# Shaping a minibinder for a Lysinibacillus repeat protein

Our target is a tetratricopeptide repeat protein from Lysinibacillus, or possibly one domain of it. The site spans several helices and adjoining loops, where aromatic and aliphatic side chains lie among acidic ones.

Here is the target: MLKNLEQLILSGNFKDAEALYHKIDFQQFHDQLISIAYDNSNILYYTFLHYLLIKEESVELHNLAFSLFVNALTPIEGAYHCALFHAERLVALTNEQDPETLEHLLFLSEVPDKLVSNEKALETCHKILALDPGNKYAKETFKKLAKKK

And here is our starting binder, 64 residues long: GRPKKKLTAQQERALASALWFARKAGVDKDEVLDYVDAGEDPEAVTEAIRYLMNVNYFRARYAN

Co-folded model of the target and the binder:
Amino acid sequence: MLKNLEQLILSGNFKDAEALYHKIDFQQFHDQLISIAYDNSNILYYTFLHYLLIKEESVELHNLAFSLFVNALTPIEGAYHCALFHAERLVALTNEQDPETLEHLLFLSEVPDKLVSNEKALETCHKILALDPGNKYAKETFKKLAKKK
Amino acid sequence: GRPKKKLTAQQERALASALWFARKAGVDKDEVLDYVDAGEDPEAVTEAIRYLMNVNYFRARYAN
Repeated sequence: MLKNLEQLILSGNFKDAEALYHKIDFQQFHDQLISIAYDNSNILYYTFLHYLLIKEESVELHNLAFSLFVNALTPIEGAYHCALFHAERLVALTNEQDPETLEHLLFLSEVPDKLVSNEKALETCHKILALDPGNKYAKETFKKLAKKK
Repeated sequence: GRPKKKLTAQQERALASALWFARKAGVDKDEVLDYVDAGEDPEAVTEAIRYLMNVNYFRARYAN
């Protein structure tokens, strides 16, 4: 199963890879994809996700793409910019009502490239705290950025 | 005090990911930083960071 999915994706056989994707539950697919990509940082694993997203966009697939770029595919140049693209799409698809997707923007404000501005990070902290007043990450981020003004 | 270790830009990005996943797994960030600081050469540091990213990513998913 794990090697079958890997072989299909790496050979570009996305039609058969998609058939397999529909036969397994999403959590199993998610974990298999991250595991095989961790062992071999190949862009085809993302390209397969993009193939699926074009056919039927979903929050689950965008979240997996984000996770892929900030975990398994970090050696690929531009990985964190790709992660930002999916994070922003996730926030839009959830209408800014999901604290977990909003936290992605806080994370991206902390990477060295400063992909999310301090102003945007502060706005995002306020949105998270309105939805989840006890959110420790948003509280810590707000304190850190408020000192800098 | 803890000795400061010079990291490449790519290592700093990966460390940010490792800290993010450690936070989600409930792992103290000092535990992450101490493990990385124990690396004696650039390759060992890179391997430590990638290991921590992956292990804590899955720990967070299966902790509940």

The binder's first helix faces the target around Tyr80, Phe107 and Asp113, while its third runs past the target's Asp31, Tyr38 and Asn71. Every structure and binding outcome here is computed rather than measured.

## 1. F58W

Looking at F58W, the predicted binding verdict is favorable. In the binder's third helix, Phe58 rests against the target's Asp31 and Ile34. Tryptophan keeps both contacts and also reaches Ser35, so its larger ring probably covers this target helix better. This variant becomes the current lead.

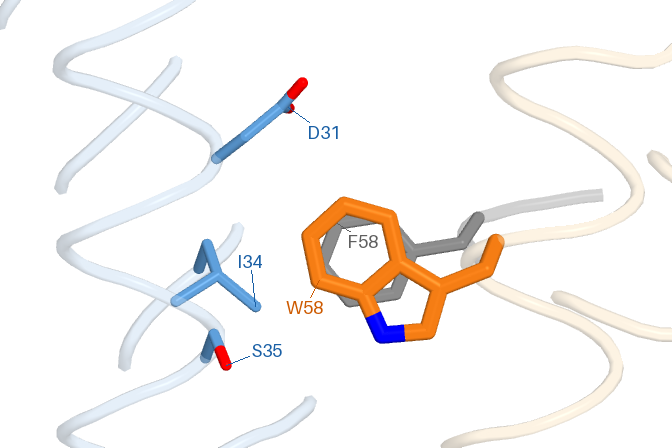
F58W is shown with the old side chain in gray, the new one in orange, and target residues Asp31, Ile34 and Ser35 in blue. These views use one predicted model apiece and draw its polar contacts as dashes; only those that persist from model to model count as bonds in the text.

## 2. K4E/M53I

K4E/M53I seems to enhance predicted affinity. Binder position 4, in a loop, makes no lasting target contact either way. In the third helix, Met53 touches the target's Asn71 and Thr74, whereas the shorter, branched isoleucine touches only Asn71. Farther off, the binder's Arg23 and Lys24 gain salt bridges to the target's Glu110 and Glu103, respectively. We cannot credit either replacement alone, and both carry forward.

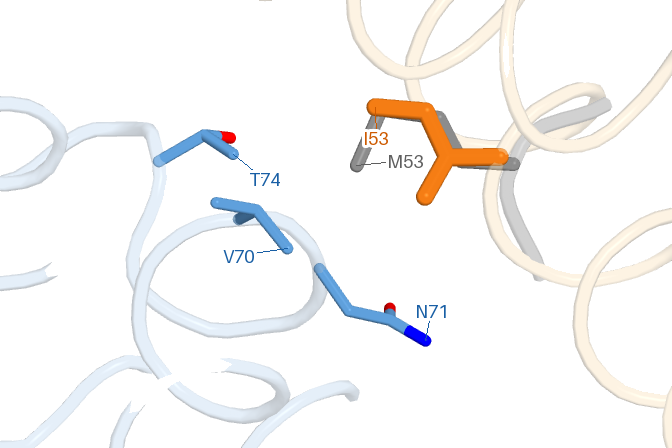
M53I is shown beside target residues Val70, Asn71 and Thr74.

## 3. R59K

The R59K variant is predicted to bind about as well as the current lead. Neither side chain steadily engages the target from this third-helix position, and the positive charge is preserved. We keep Arg59.

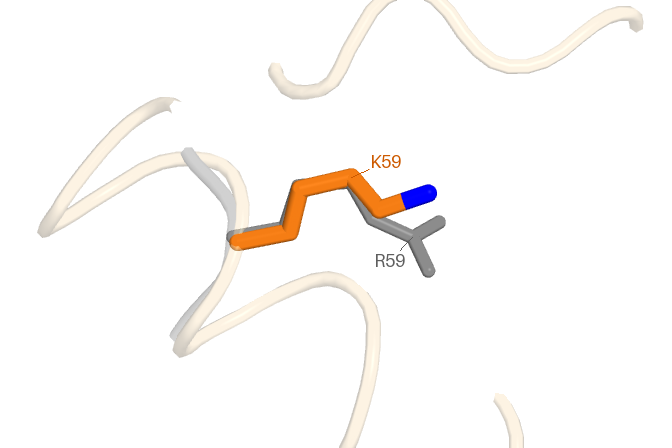
R59K is shown with no target residue near enough to draw.

## 4. I53Q/R61E

For I53Q/R61E, the computed verdict is strongly unfavorable. The binder's Gln53 trades packing for hydrogen bonds to the target's Thr74 and Asn71 backbone. At binder position 61, glutamate still touches the target's His30 but loses arginine's salt bridge to Asp31, putting like charges near each other. Either replacement could be responsible, and neither is kept.

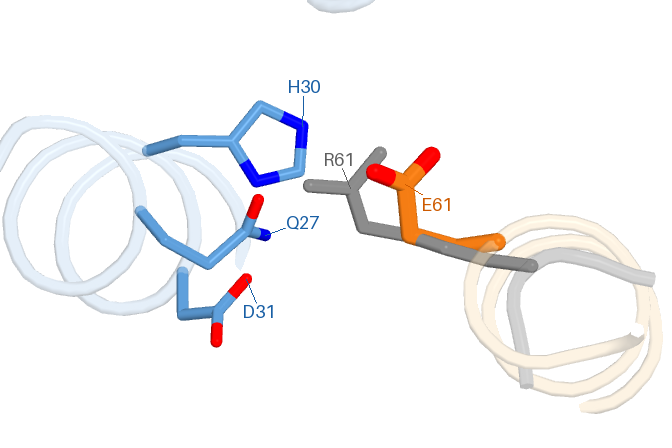
R61E is shown with target residues Gln27, His30 and Asp31.

## 5. E12K

E12K seems to leave modelled affinity intact. This first-helix position only grazes the target's Pro112, before and after, which may be why reversing its charge matters so little. The current lead stays.

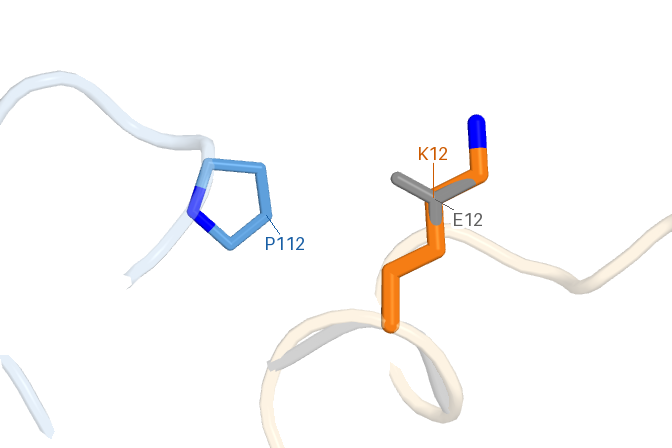
E12K is shown next to the target's Pro112.

## 6. I53Q

The I53Q variant is expected to bind far less avidly than the current lead. Glutamine gains a hydrogen bond to the target's Thr74 but gives up packing against Asn71. Perhaps that bond cannot repay the cost of pulling a polar amide out of water. This replacement alone could explain step 4, leaving the effect of R61E unknown. We keep Ile53.

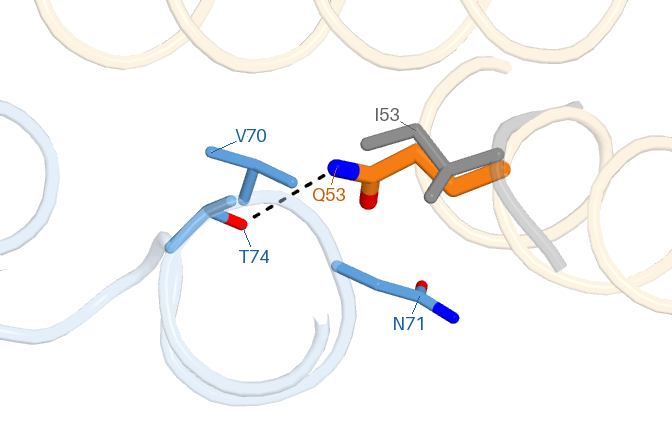
I53Q is shown with target residues Val70, Asn71 and Thr74.

## 7. R13M

Looking at R13M, the predicted verdict is sharply unfavorable. From the binder's first helix, Arg13 lies against the target's Tyr80, Val111, Pro112 and Asp113, forming a salt bridge with the last. Methionine retains the backbone hydrogen bond to Tyr80 and packing against Tyr80 and Pro112, but loses the rest. The missing charge pair is a plausible cause, and Arg13 stays.

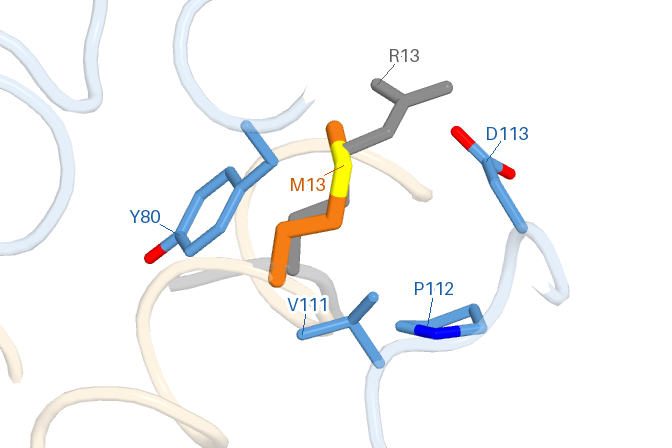
R13M is shown among target residues Tyr80, Val111, Pro112 and Asp113.

## 8. I53A

I53A appears to preserve predicted affinity. Alanine hardly reaches the target's Asn71, which instead gains a hydrogen bond from the binder's Asn54. Set beside glutamine, this suggests that staying nonpolar matters more here than filling space. With no clear gain, we retain isoleucine.

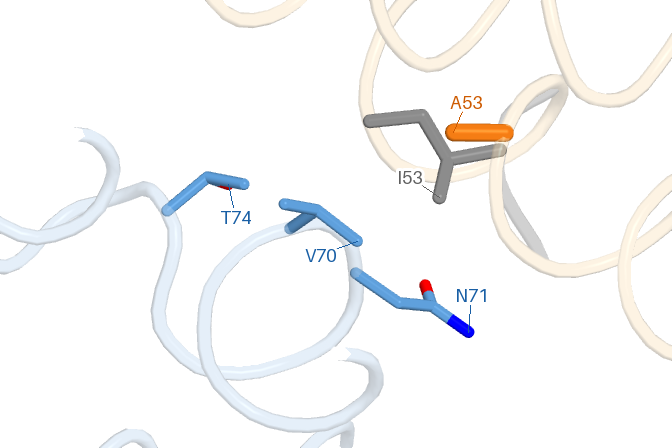
I53A is shown near target residues Val70, Asn71 and Thr74.

## 9. R13D

The R13D variant is predicted to bind much more weakly than the current lead. It yields no reliable bound arrangement, so we cannot read its contacts. We can infer that a short, negative side chain is ill suited to replace an arginine that pairs with the target's Asp113. Arg13 stays again.

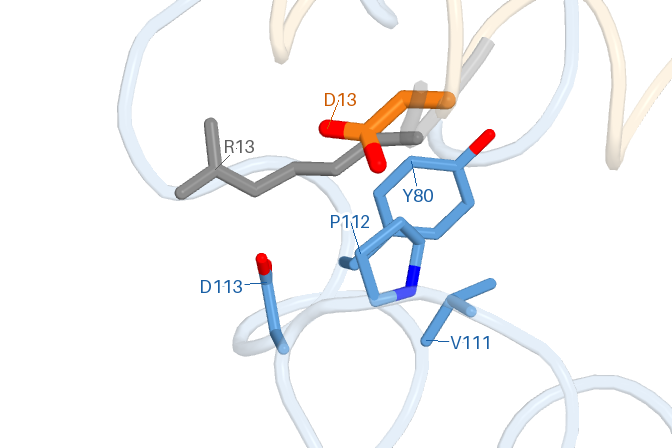
R13D is shown with target residues Tyr80, Val111, Pro112 and Asp113.

## 10. R50P/Y57E

For R50P/Y57E, the modelled verdict is heavily unfavorable. The binder's Arg50 hydrogen-bonds to the target backbone at Tyr38 and Ala72 and leans on Tyr38 and Pro75. Proline keeps only the Tyr38 packing and may distort the third helix.

Meanwhile, glutamate at binder position 57 loses tyrosine's hydrogen bond to the target's His30 and its contacts with Ile34 and Asn71. The whole binder shifts on the target. We cannot divide the blame, and we keep neither replacement.

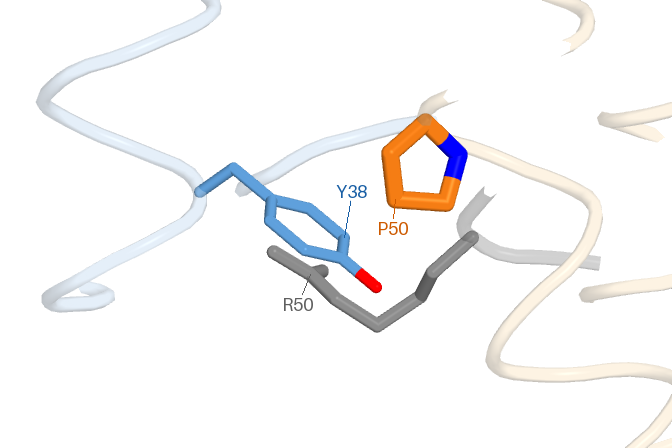
R50P is shown by the target's Tyr38, with the old binder laid onto the new pose.

## 11. E12R/K24Q

E12R/K24Q seems to leave computed affinity about where it is. Binder position 12 still just brushes the target's Pro112. Glutamine at binder position 24 loses lysine's salt bridge to the target's Glu103 and its contact with Tyr137. However, the binder's Arg23 switches from the target's Glu110 and Glu140 to Glu103, which may compensate. The current lead is unchanged.

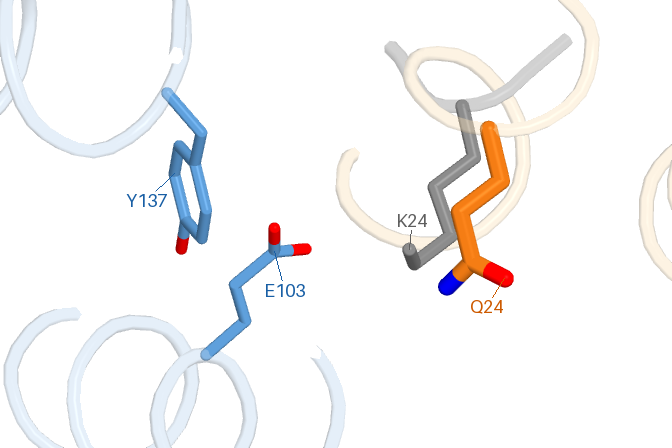
K24Q is shown with target residues Glu103 and Tyr137.

## 12. S17F/R50K

The S17F/R50K variant is expected to bind far less tightly than the current lead. The binder's small Ser17, in the first helix, hydrogen-bonds to the target's Tyr80 and Val70 backbone. Phenylalanine has no hydroxyl and may not fit, while lysine may not reproduce the hydrogen bonds of the binder's Arg50. Without a dependable model of this complex, both explanations remain conjecture. Neither replacement carries forward.

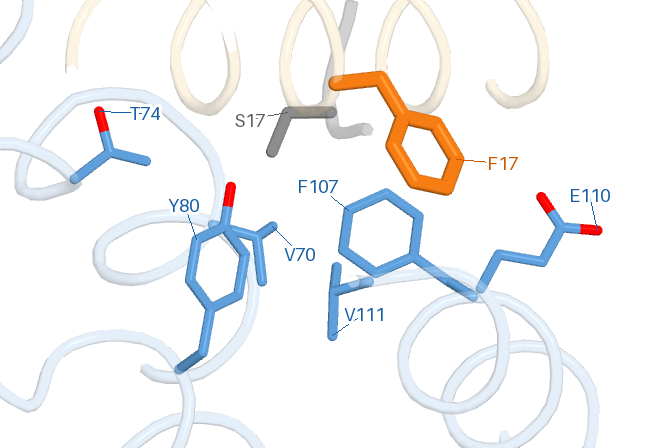
S17F is shown amid target residues Val70, Thr74, Tyr80, Phe107, Glu110 and Val111.

## 13. A16L/Y62R

Looking at A16L/Y62R, the predicted binding verdict is very unfavorable. In the first helix, leucine keeps alanine's contact with the target's Val111 and adds Glu110, but the binder's Arg23 and Lys24 lose their bridges to Glu110 and Glu103. In the third, arginine gives up tyrosine's hydrogen bonds to the target's Gln27 and Asp31 and finds no stable partner. Either crowding or lost bonds could explain the result, and we drop both replacements.

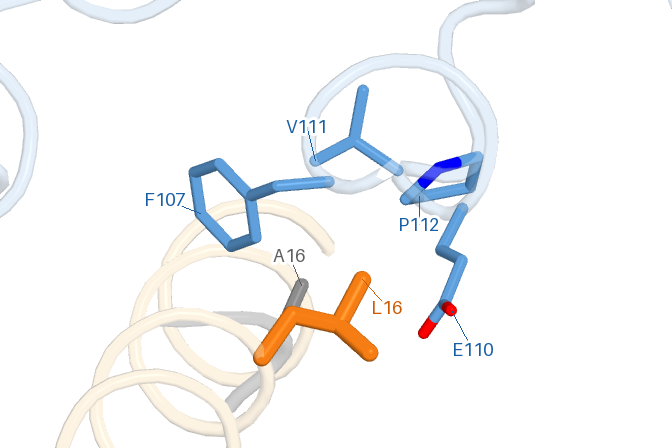
A16L is shown beside target residues Phe107, Glu110, Val111 and Pro112.

## 14. F21M

F21M appears to maintain predicted affinity. The binder's Phe21, in the first helix, touches the target's Val70, while methionine settles against neighboring Asn71. One hydrophobic contact apparently substitutes for another. The two salt bridges lost in the previous step disappear here too, suggesting that they are dispensable. We keep Phe21.

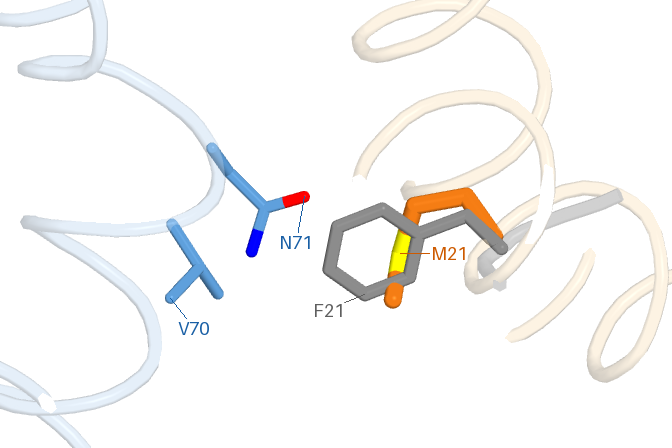
F21M is shown with target residues Val70 and Asn71.

## 15. Q10W

The Q10W variant is predicted to bind less avidly than the current lead. Early in the binder's first helix, Gln10 hydrogen-bonds to the target's Pro75 backbone. Tryptophan bonds to the target's Thr74 backbone instead and covers both residues, but the binder's Arg50 loses its hold on the target's Ala72 and Pro75. The ring may be competing with that arginine for room. Gln10 stays.

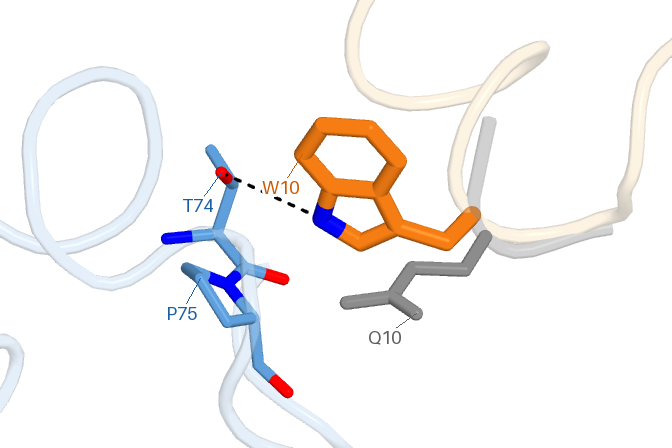
Q10W is shown against target residues Thr74 and Pro75.

## 16. A16W/R50L

For A16W/R50L, the computed verdict is strongly unfavorable. The binder cannot be placed with confidence, so we have only chemistry to reason from. Tryptophan may overfill alanine's space beside the target's Val111, and leucine's side chain cannot hydrogen-bond to the target backbone as arginine's does. Neither replacement is kept.

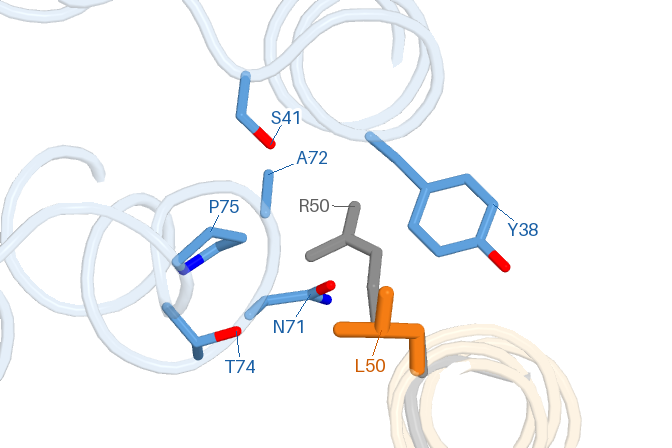
R50L is shown on the earlier design's pose, with target residues Tyr38, Ser41, Asn71, Ala72, Thr74 and Pro75.

## What this target wants

The best design overall carries K4E/M53I/F58W. It is predicted to bind far better than the start, with a confidently modelled interface.

Here is its sequence: GRPEKKLTAQQERALASALWFARKAGVDKDEVLDYVDAGEDPEAVTEAIRYLINVNYWRARYAN

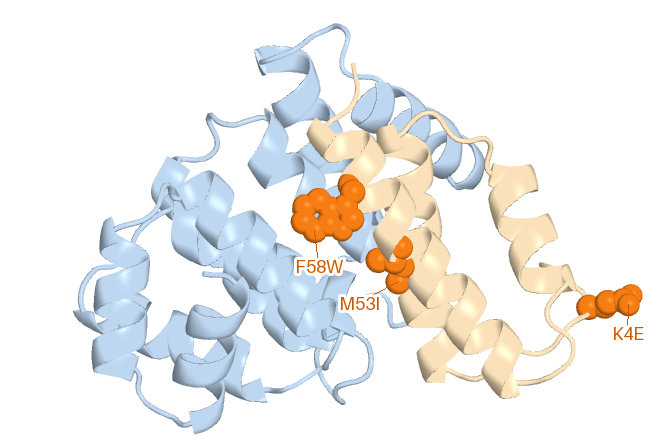
The final complex shows the target in pale blue and the binder in pale orange, with the side chains changed by K4E/M53I/F58W as orange spheres.

On the binder's first helix, the predictions favor Arg13, paired with the target's Asp113, over a neutral or acidic replacement. They also favor keeping the small Ala16 and hydrogen-bonding Ser17, though that evidence comes from paired replacements. The binder's Trp20 lies against the target's Leu106, Phe107 and Tyr137, but is never varied.

On the third helix, they favor tryptophan at 58 and a compact, nonpolar residue at 53, either isoleucine or alanine. Paired replacements also suggest preserving the hydrogen bonds of the binder's Arg50, Tyr57 and Tyr62. The case for its Arg61 rests on a modelled salt bridge to the target's Asp31.

Binder positions 12, 21, 24 and 59 tolerate the replacements tried. The predictions argue against glutamine at 53, tryptophan at 10 and, more tentatively, bulk at 16 or 17. Here, a new contact is best judged together with the contacts it displaces.